Side-chain substitutions in a nanobody against ribonuclease P protein

The target is the ribonuclease P protein component from Caldimicrobium sp.

Target sequence: MASNNRLKLKRKEIERLFKEGKKIWLEDILLIIFLPNSLGIRRFAVVASRKVGKALKRNRAKRLLREFFRRNENIFPASADFILVASPKILSFKYSELEEKLKPKLSEEFSNAVP

Starting nanobody binder, numbered sequentially along its chain: QVQLQESGGGLVQAGGSLRLSCAASGNTSLILEMGWYRQAPGKERELVASILMGGITDYADSVKGRFTISRDNAKNTVYLQMNSLKPEDTAVYYCAAIRLRGYSGDYYDLDQYEYWGQGTQVTVSS

A model of the two together, with the target as the first chain:
């Protein structure tokens, strides 16, 4: 198995994100939980809310989240850890529609987060 | 493993109030969401209210304005304040918790487990 262990969030890091992380909702579709790190890289994990449905629907929701993160990575804060949580509303979108709806909101949140 | 213990159910007259509690114990550090579901005889279990980490709540339309979900992080406990109760609120109320677990094959995808309490009966008389 190829090792990307420096890119994986470990259990303690996920616990810290839950305890101390900032939580931002984009359009009731996507919850972003994040904290700065000191690593100079972005690390992320994805999960779909239980309310999204069964495995097939949850897997699609997670694929949409991974693609959204990857295609818009430069908008997310550098040197930070992220958990992305999909709500059921994400299933209403093809990827292009999702990006059109969320990318402006993502830019607002992270451009406006700098004082 | 997460264990969930409900309390606060009982018999109450229509128009009355009850407060349900659900105490979580065991491995509680990664609970993403907690909520209340209910099941009346002969009916499907339905969502009543949920609270996602970060404090965002969701309610069934039939209980909006009457029920309030809240969480006490110090006690690992969620509450359902039920006001203006109606006979149609009669059901067994179940606490549920969604906890993250490790990765589900791919190193970016987290999996999750669902845990349920044993339920508490709420009966609303006319």

All structures and binding outcomes here are computed predictions, and none has been measured in an experiment.

Round 1. If we introduce Gly55Arg and Ile56Val into the binder's CDR2, should we expect it to improve?

Result: Yes, improvement is expected. Gly55 has no lasting contact, whereas arginine lies against target Trp25 and forms a salt bridge with target Asp28. Valine keeps isoleucine's contact with Trp25 and also meets Asp28. Arginine's flat, positive tip plausibly suits an aromatic ring beside an acid, though neither substitution is tested alone. This variant becomes the parent sequence, the basis for further substitutions and comparisons.

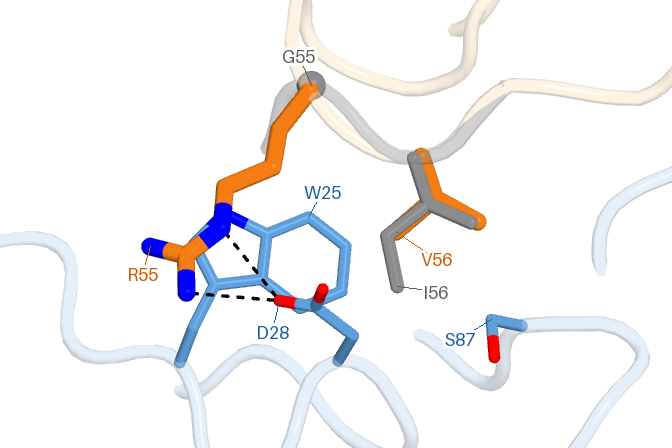
Gly55Arg and Ile56Val near target Trp25, Asp28 and Ser87, with the old binder overlaid on the new pose (old side chains gray, new ones orange, target residues blue). In every panel, a dashed line is a polar contact in that particular model; the text goes by what most predictions agree on, which may be fewer bonds.

Round 2. Is the interaction likely to be reinforced by Arg55Lys in CDR2 and Leu100Phe in CDR3?

Result: No, it is likely undermined. Lysine stays against target Trp25 but loses the salt bridge to Asp28, despite keeping the charge. Leu100 touches target Phe18 and Val47, while the bulkier phenylalanine gives up Val47 for Arg11 and Ile14. Either loss could matter, and the parent sequence stays.

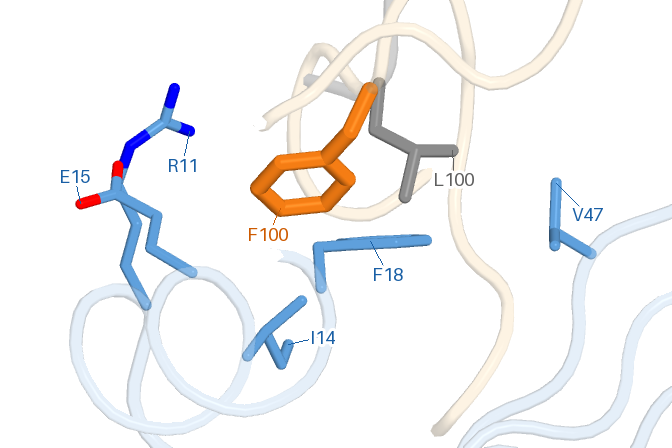
Leu100Phe among target Arg11, Ile14, Glu15, Phe18 and Val47.

Round 3. Do Ile98Ala and Asp109Arg, both in CDR3, cost us anything in binding?

Result: Yes, a large loss is predicted, and the binder shifts position. Ile98 rests against target Arg50, which alanine hardly reaches. Asp109 touches target Lys62 and pairs with Arg66, but arginine only grazes Ala48. Placing a positive charge where an acid meets basic residues is a likely cause. Both substitutions are dropped.

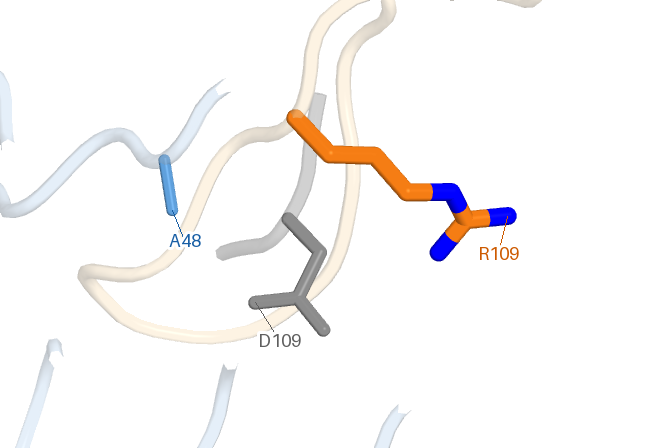
Asp109Arg near target Ala48, with the old binder overlaid on the new pose.

Round 4. Is the variant with Leu32Pro in CDR1 and Asp109Leu in CDR3 going to bind worse?

Result: Yes, it is predicted to be far worse, and it cannot be placed reliably on the target. In the parent sequence, which stays, Leu32 touches target Val47 and Val85. Proline may distort that loop, while leucine at 109 cannot form a salt bridge with target Arg66. Without a dependable structure, both explanations are tentative.

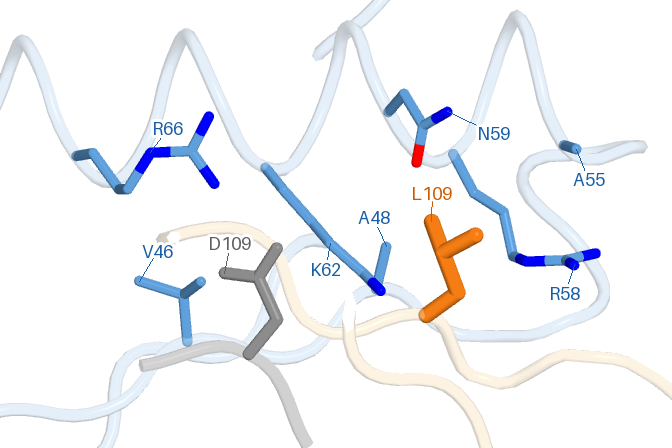
Asp109Leu overlaid on the earlier design's pose, near target Arg58, Lys62 and Arg66.

Round 5. Relative to the parent sequence, is the variant with Ser29Arg in CDR1 and Ser104Asp in CDR3 a tighter or a looser binder?

Result: Looser, by prediction. Ser29 only brushes target Glu15 and Phe18, and arginine brings a positive charge close to target Lys19, which probably repels it. Ser104 has a faint contact with target Lys62, and aspartate finds no stable partner. Neither substitution is kept.

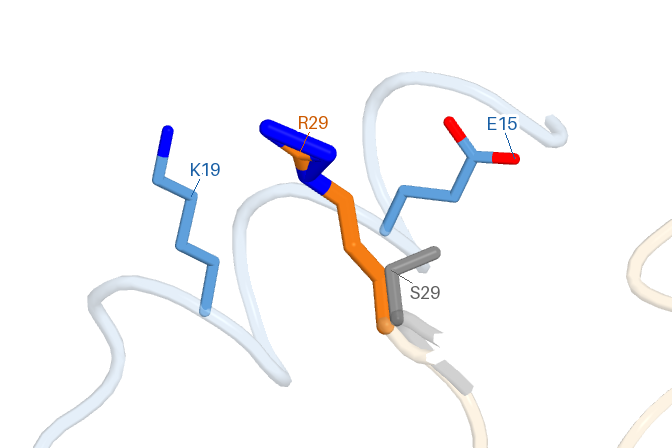
Ser29Arg beside target Glu15 and Lys19.

Round 6. If you try Leu100Pro and Asp109Arg in CDR3, what outcome would you anticipate?

Result: A large predicted decline. Proline retains leucine's contact with target Phe18 but loses Val47. Arginine at 109 again forfeits target Lys62 and Arg66, with nothing lasting in return. Every replacement of Asp109 accompanies a steep fall, which suggests that the acid matters, although it is never changed alone. The parent sequence stays.

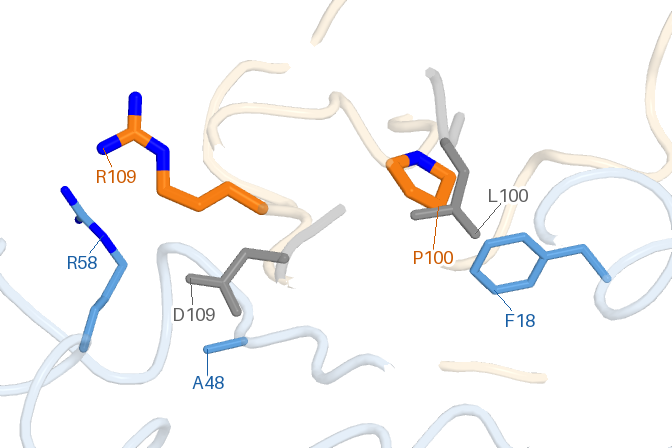
Leu100Pro and Asp109Arg with target Phe18, Ala48 and Arg58, the old binder overlaid on the new pose.

Round 7. If we introduce Val56Ala in CDR2 and Ser104Asp in CDR3, should we expect the binder to improve?

Result: No, expect a large decline. Valine touches target Trp25 and Asp28, but the smaller alanine reaches only Trp25. Position 104 trades a faint contact with target Lys62 for another with Arg11, and binder Tyr103 loses its hydrogen bond to the backbone of target Leu9. These modest changes do not fully explain the size of the fall. Both substitutions are discarded.

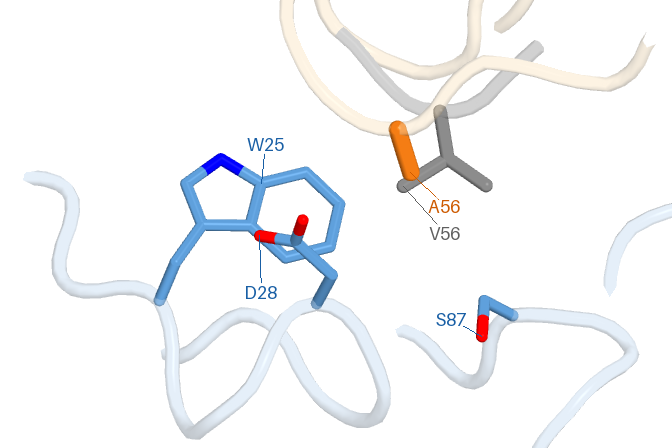
Val56Ala near target Trp25, Asp28 and Ser87.

Round 8. Is the interaction likely to be reinforced by Arg99Met and Gln112His in CDR3?

Result: No, it is likely left as is. Methionine removes a positive charge from beside target Arg11 but makes no lasting contact. Gln112 touches target Val47 and hydrogen-bonds to the backbone at Ala48 and Arg50, whereas histidine simply leans on Arg50. Reduced repulsion may offset the lost bonds, or both may matter little. The parent sequence is retained.

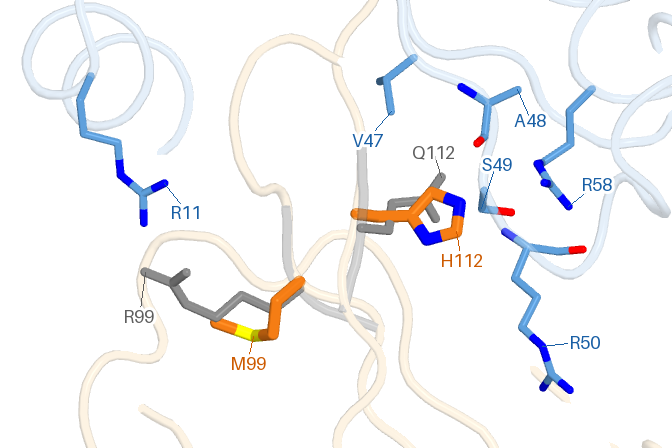
Arg99Met and Gln112His near target Arg11, Val47, Ala48 and Arg50.

Round 9. Do Glu33Gln in CDR1 and Glu114Val in CDR3 cost us anything in binding?

Result: No cost; predicted binding holds. Like glutamate, glutamine hydrogen-bonds to target Ser49 and touches Lys51. Valine replaces the salt bridge to target Arg50 with simple contact, while binder Asp109 gains a salt bridge to target Lys62. Neither replaced charge appears essential, but without a gain the parent sequence stays.

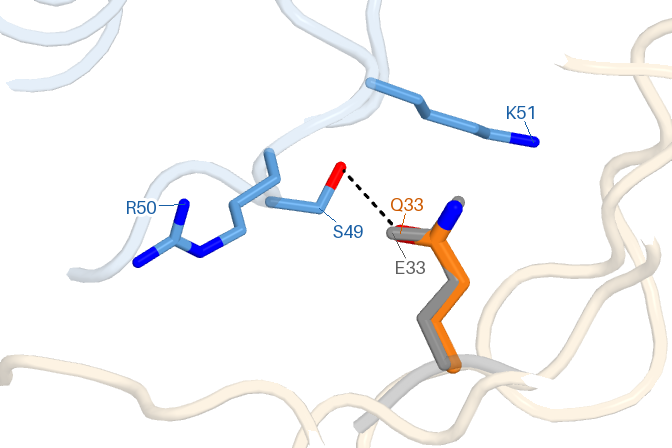
Glu33Gln beside target Ser49, Arg50 and Lys51.

Round 10. Is the variant with Leu52Gln and Val56Leu in CDR2 going to bind worse?

Result: Yes, it is predicted to be worse. Leu52 fits among target Trp25, Ser49, Val85 and Ser87, and polar glutamine keeps only Trp25. Leucine at 56 meets target Trp25 and Asp28 just as valine does. The contacts therefore point toward lost hydrophobic packing at 52, without proving it. Neither substitution goes forward.

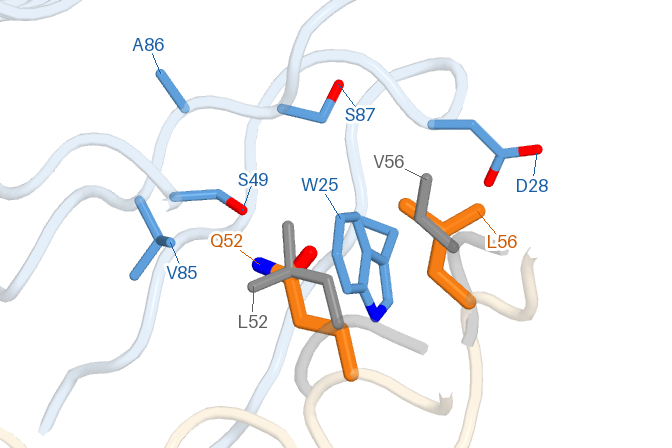
Leu52Gln and Val56Leu among target Trp25, Asp28, Ser49, Val85 and Ser87.

Round 11. Relative to the parent sequence, is the variant with Leu100Pro and Tyr103Glu in CDR3 a tighter or a looser binder?

Result: Looser, according to the prediction. Proline again keeps target Phe18 and loses Val47. Glutamate touches target Lys8, as tyrosine does, but lacks its hydrogen bond to the Leu9 backbone. The fall is smaller than in round 6, which also has Leu100Pro, suggesting that Asp109Arg is more damaging than Tyr103Glu. The parent sequence stays.

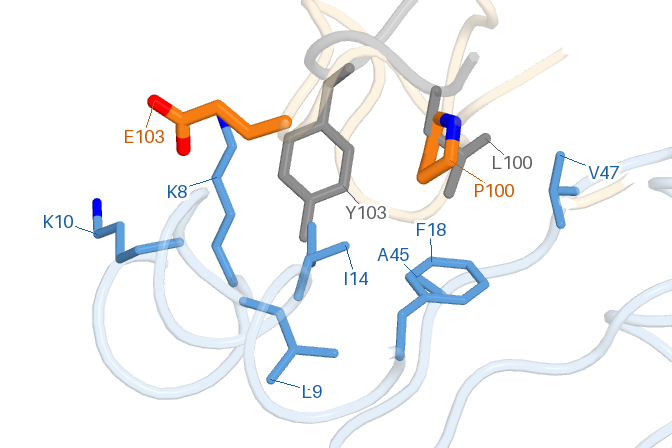
Leu100Pro and Tyr103Glu near target Lys8, Leu9, Phe18 and Val47.

Round 12. If you try Ser29Arg and Glu33Leu in CDR1, what outcome would you anticipate?

Result: A predicted decline. Arginine once more sits near the like charge of target Lys19. Leucine keeps glutamate's contact with target Lys51, but its nonpolar side chain cannot supply the hydrogen bond to Ser49 that glutamine preserves. Either change could be responsible, and both are dropped.

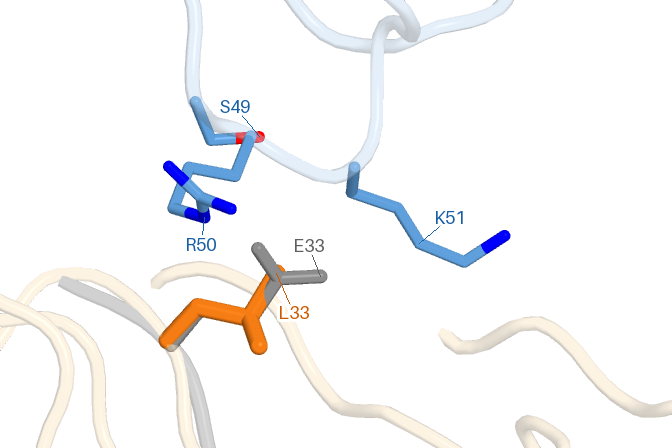
Glu33Leu beside target Ser49, Arg50 and Lys51.

Round 13. If we introduce Ser29Asp in CDR1 and Tyr108Phe in CDR3, should we expect the binder to improve?

Result: No, expect no meaningful change. Like serine, aspartate stays at the fringe, only grazing target Phe18 and Lys19. The ring at 108 moves from target Leu7 to Phe44, while its backbone keeps a hydrogen bond to the backbone of target Val46. The tyrosine hydroxyl thus seems dispensable. The parent sequence is unchanged.

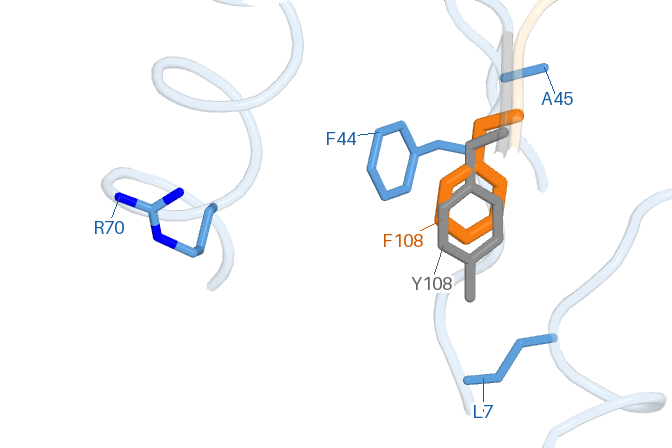
Tyr108Phe near target Leu7, Phe44, Ala45 and Arg70.

Round 14. Is the interaction likely to be reinforced by Leu30Val in CDR1 and Tyr103Asp in CDR3?

Result: No, it is likely undermined. Leu30 spans Ile14, Glu15 and Phe18 on a target helix, and the shorter valine misses Ile14. That contact also disappears in the neutral rounds 8 and 13, so it may matter little. Aspartate at 103 meets target Arg11 but abandons Lys8 and the Leu9 backbone, perhaps the greater loss. Neither substitution is kept.

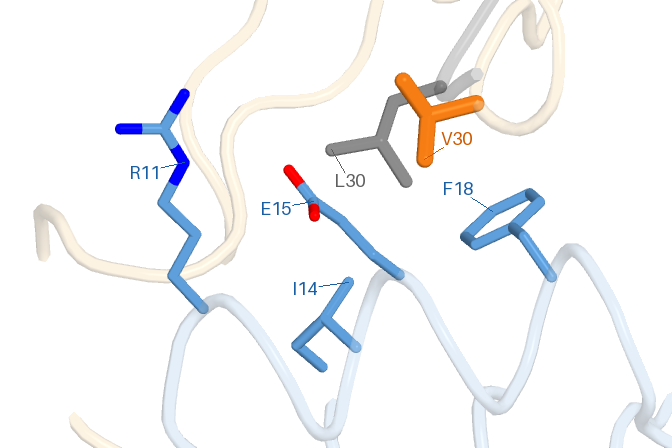
Leu30Val near target Arg11, Ile14, Glu15 and Phe18.

Round 15. Do Leu52Arg in CDR2 and Leu100Phe in CDR3 cost us anything in binding?

Result: Yes, a large loss is predicted, with no trustworthy placement of the binder. Both leucines normally meet hydrophobic groups, target Trp25 and Val85 for Leu52, and Phe18 and Val47 for Leu100. Leu100Phe accompanies a milder decline in round 2, so forcing a long, charged arginine into position 52 is a plausible added penalty. The parent sequence stays.

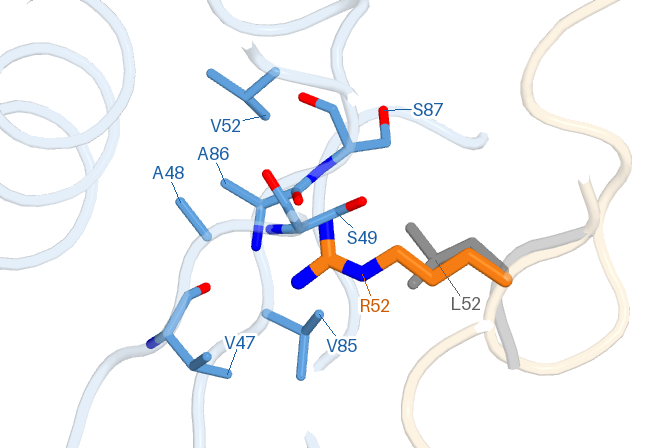
Leu52Arg overlaid on the earlier design's pose, near target Val47, Ser49, Val85 and Ser87.

Round 16. Is the variant with Leu32Ile in CDR1 and Asp58Ile in CDR2 going to bind worse?

Result: No, it is predicted to bind better. Position 32 stays hydrophobic but shifts from target Val47 and Val85 toward Phe18. Asp58 has no persistent partner in the parent sequence, whereas isoleucine rests against target Lys51 and Pro88. Lysine's hydrocarbon stem and proline's ring can both suit a nonpolar neighbor, which may explain the gain. The pair is carried forward in the new parent sequence.

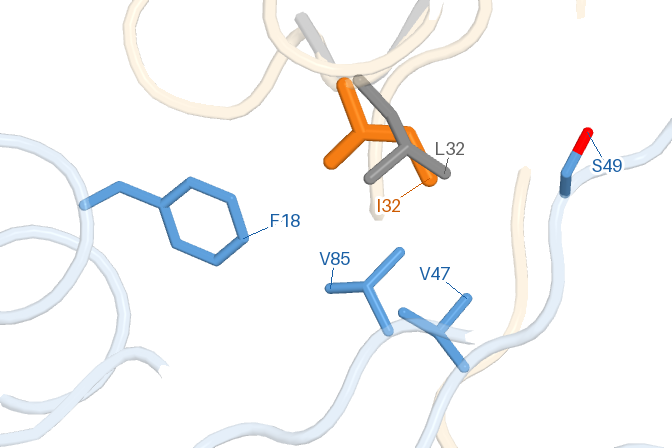
Leu32Ile among target Phe18, Val47, Ser49 and Val85.

Round 17. Relative to the parent sequence, is the variant with Leu100Ile and Tyr113Ile in CDR3 a tighter or a looser binder?

Result: Tighter, by prediction. Isoleucine at 100 keeps both target Phe18 and Val47, unlike proline or phenylalanine. Neither residue at 113 engages the target consistently. Elsewhere, binder Ser29, Glu33 and Tyr107 gain contacts with target Lys19, Ser49 and Lys8, respectively. A subtle change in loop fit is possible, since contacts at the substituted positions do not explain the gain. This variant becomes the parent sequence.

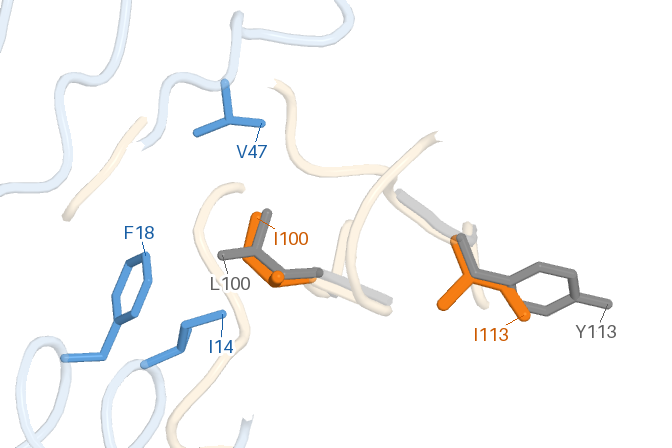
Leu100Ile and Tyr113Ile, shown with target Ile14, Phe18 and Val47.

Round 18. If you try Leu30Tyr in CDR1 and Ser50Pro in CDR2, what outcome would you anticipate?

Result: A large predicted decline. Tyrosine gains a hydrogen bond to target Glu15 but loses leucine's contacts with Ile14 and Phe18. Proline touches target Lys51, as serine does, yet may strain the binder's backbone. Binder Ile32 and Met53 also lose contact with target Val47 and Trp25, respectively, suggesting a wider disturbance. Both substitutions are dropped.

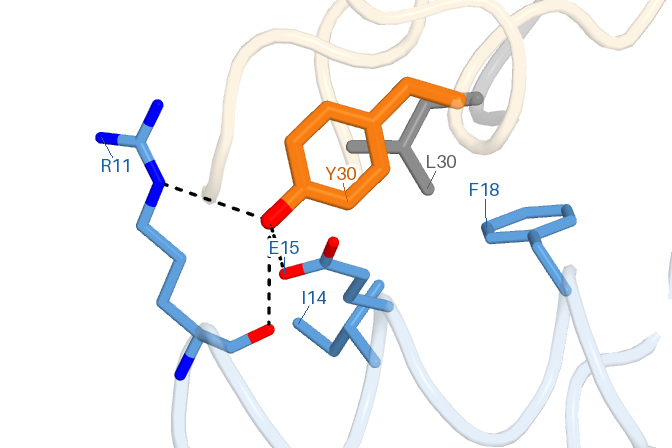
Leu30Tyr near target Arg11, Ile14, Glu15 and Phe18.

The best design overall is the round 17 variant, which carries Leu32Ile, Gly55Arg, Ile56Val, Asp58Ile, Leu100Ile and Tyr113Ile. It is predicted to bind far better than the starting nanobody, and its interface is modelled with confidence.

Final sequence: QVQLQESGGGLVQAGGSLRLSCAASGNTSLIIEMGWYRQAPGKERELVASILMGRVTIYADSVKGRFTISRDNAKNTVYLQMNSLKPEDTAVYYCAAIRIRGYSGDYYDLDQIEYWGQGTQVTVSS

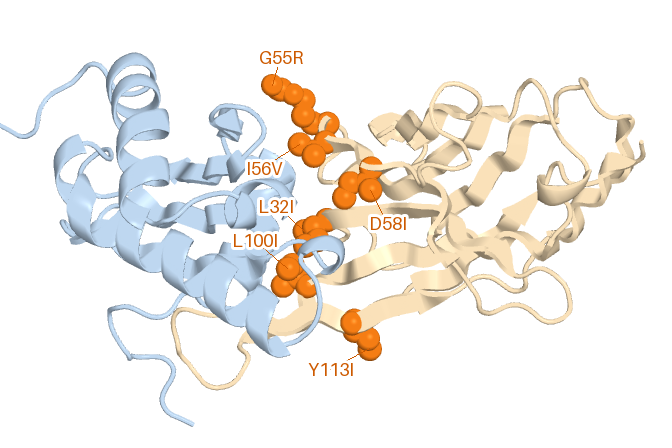
The whole final complex, with the target pale blue, the binder pale orange and side chains that differ from the start as orange spheres.

Because the substitutions come in pairs, lessons about single positions are inferences. The predictions favor medium-sized aliphatic side chains over target Phe18 and Val47, supplied by binder Leu30, Ile32 and Ile100. Around target Trp25 they favor Leu52, Val56 and an Arg55 that reaches Asp28, with Ile58 nearby against target Lys51 and Pro88.

Among polar contacts, they favor binder Asp109 opposite target Lys62 and Arg66, Tyr103 bonded to the target Leu9 backbone, and glutamate or glutamine at 33 for target Ser49. The backbones of binder residues 108 and 110 hydrogen-bond to target Val46, and either tyrosine or phenylalanine suits 108. Binder positions 99, 112 and 114 appear more tolerant.

The predictions argue against arginine at binder positions 29 and 109, where it faces basic target residues, and against polar side chains at 52. They also disfavor variants with large rings at 30 or 100, alanine at 56, or proline at 32, 50 or 100. Variants with new acids at 103 or 104 fare poorly too, so this basic target appears to favor negative charge only where it is well placed.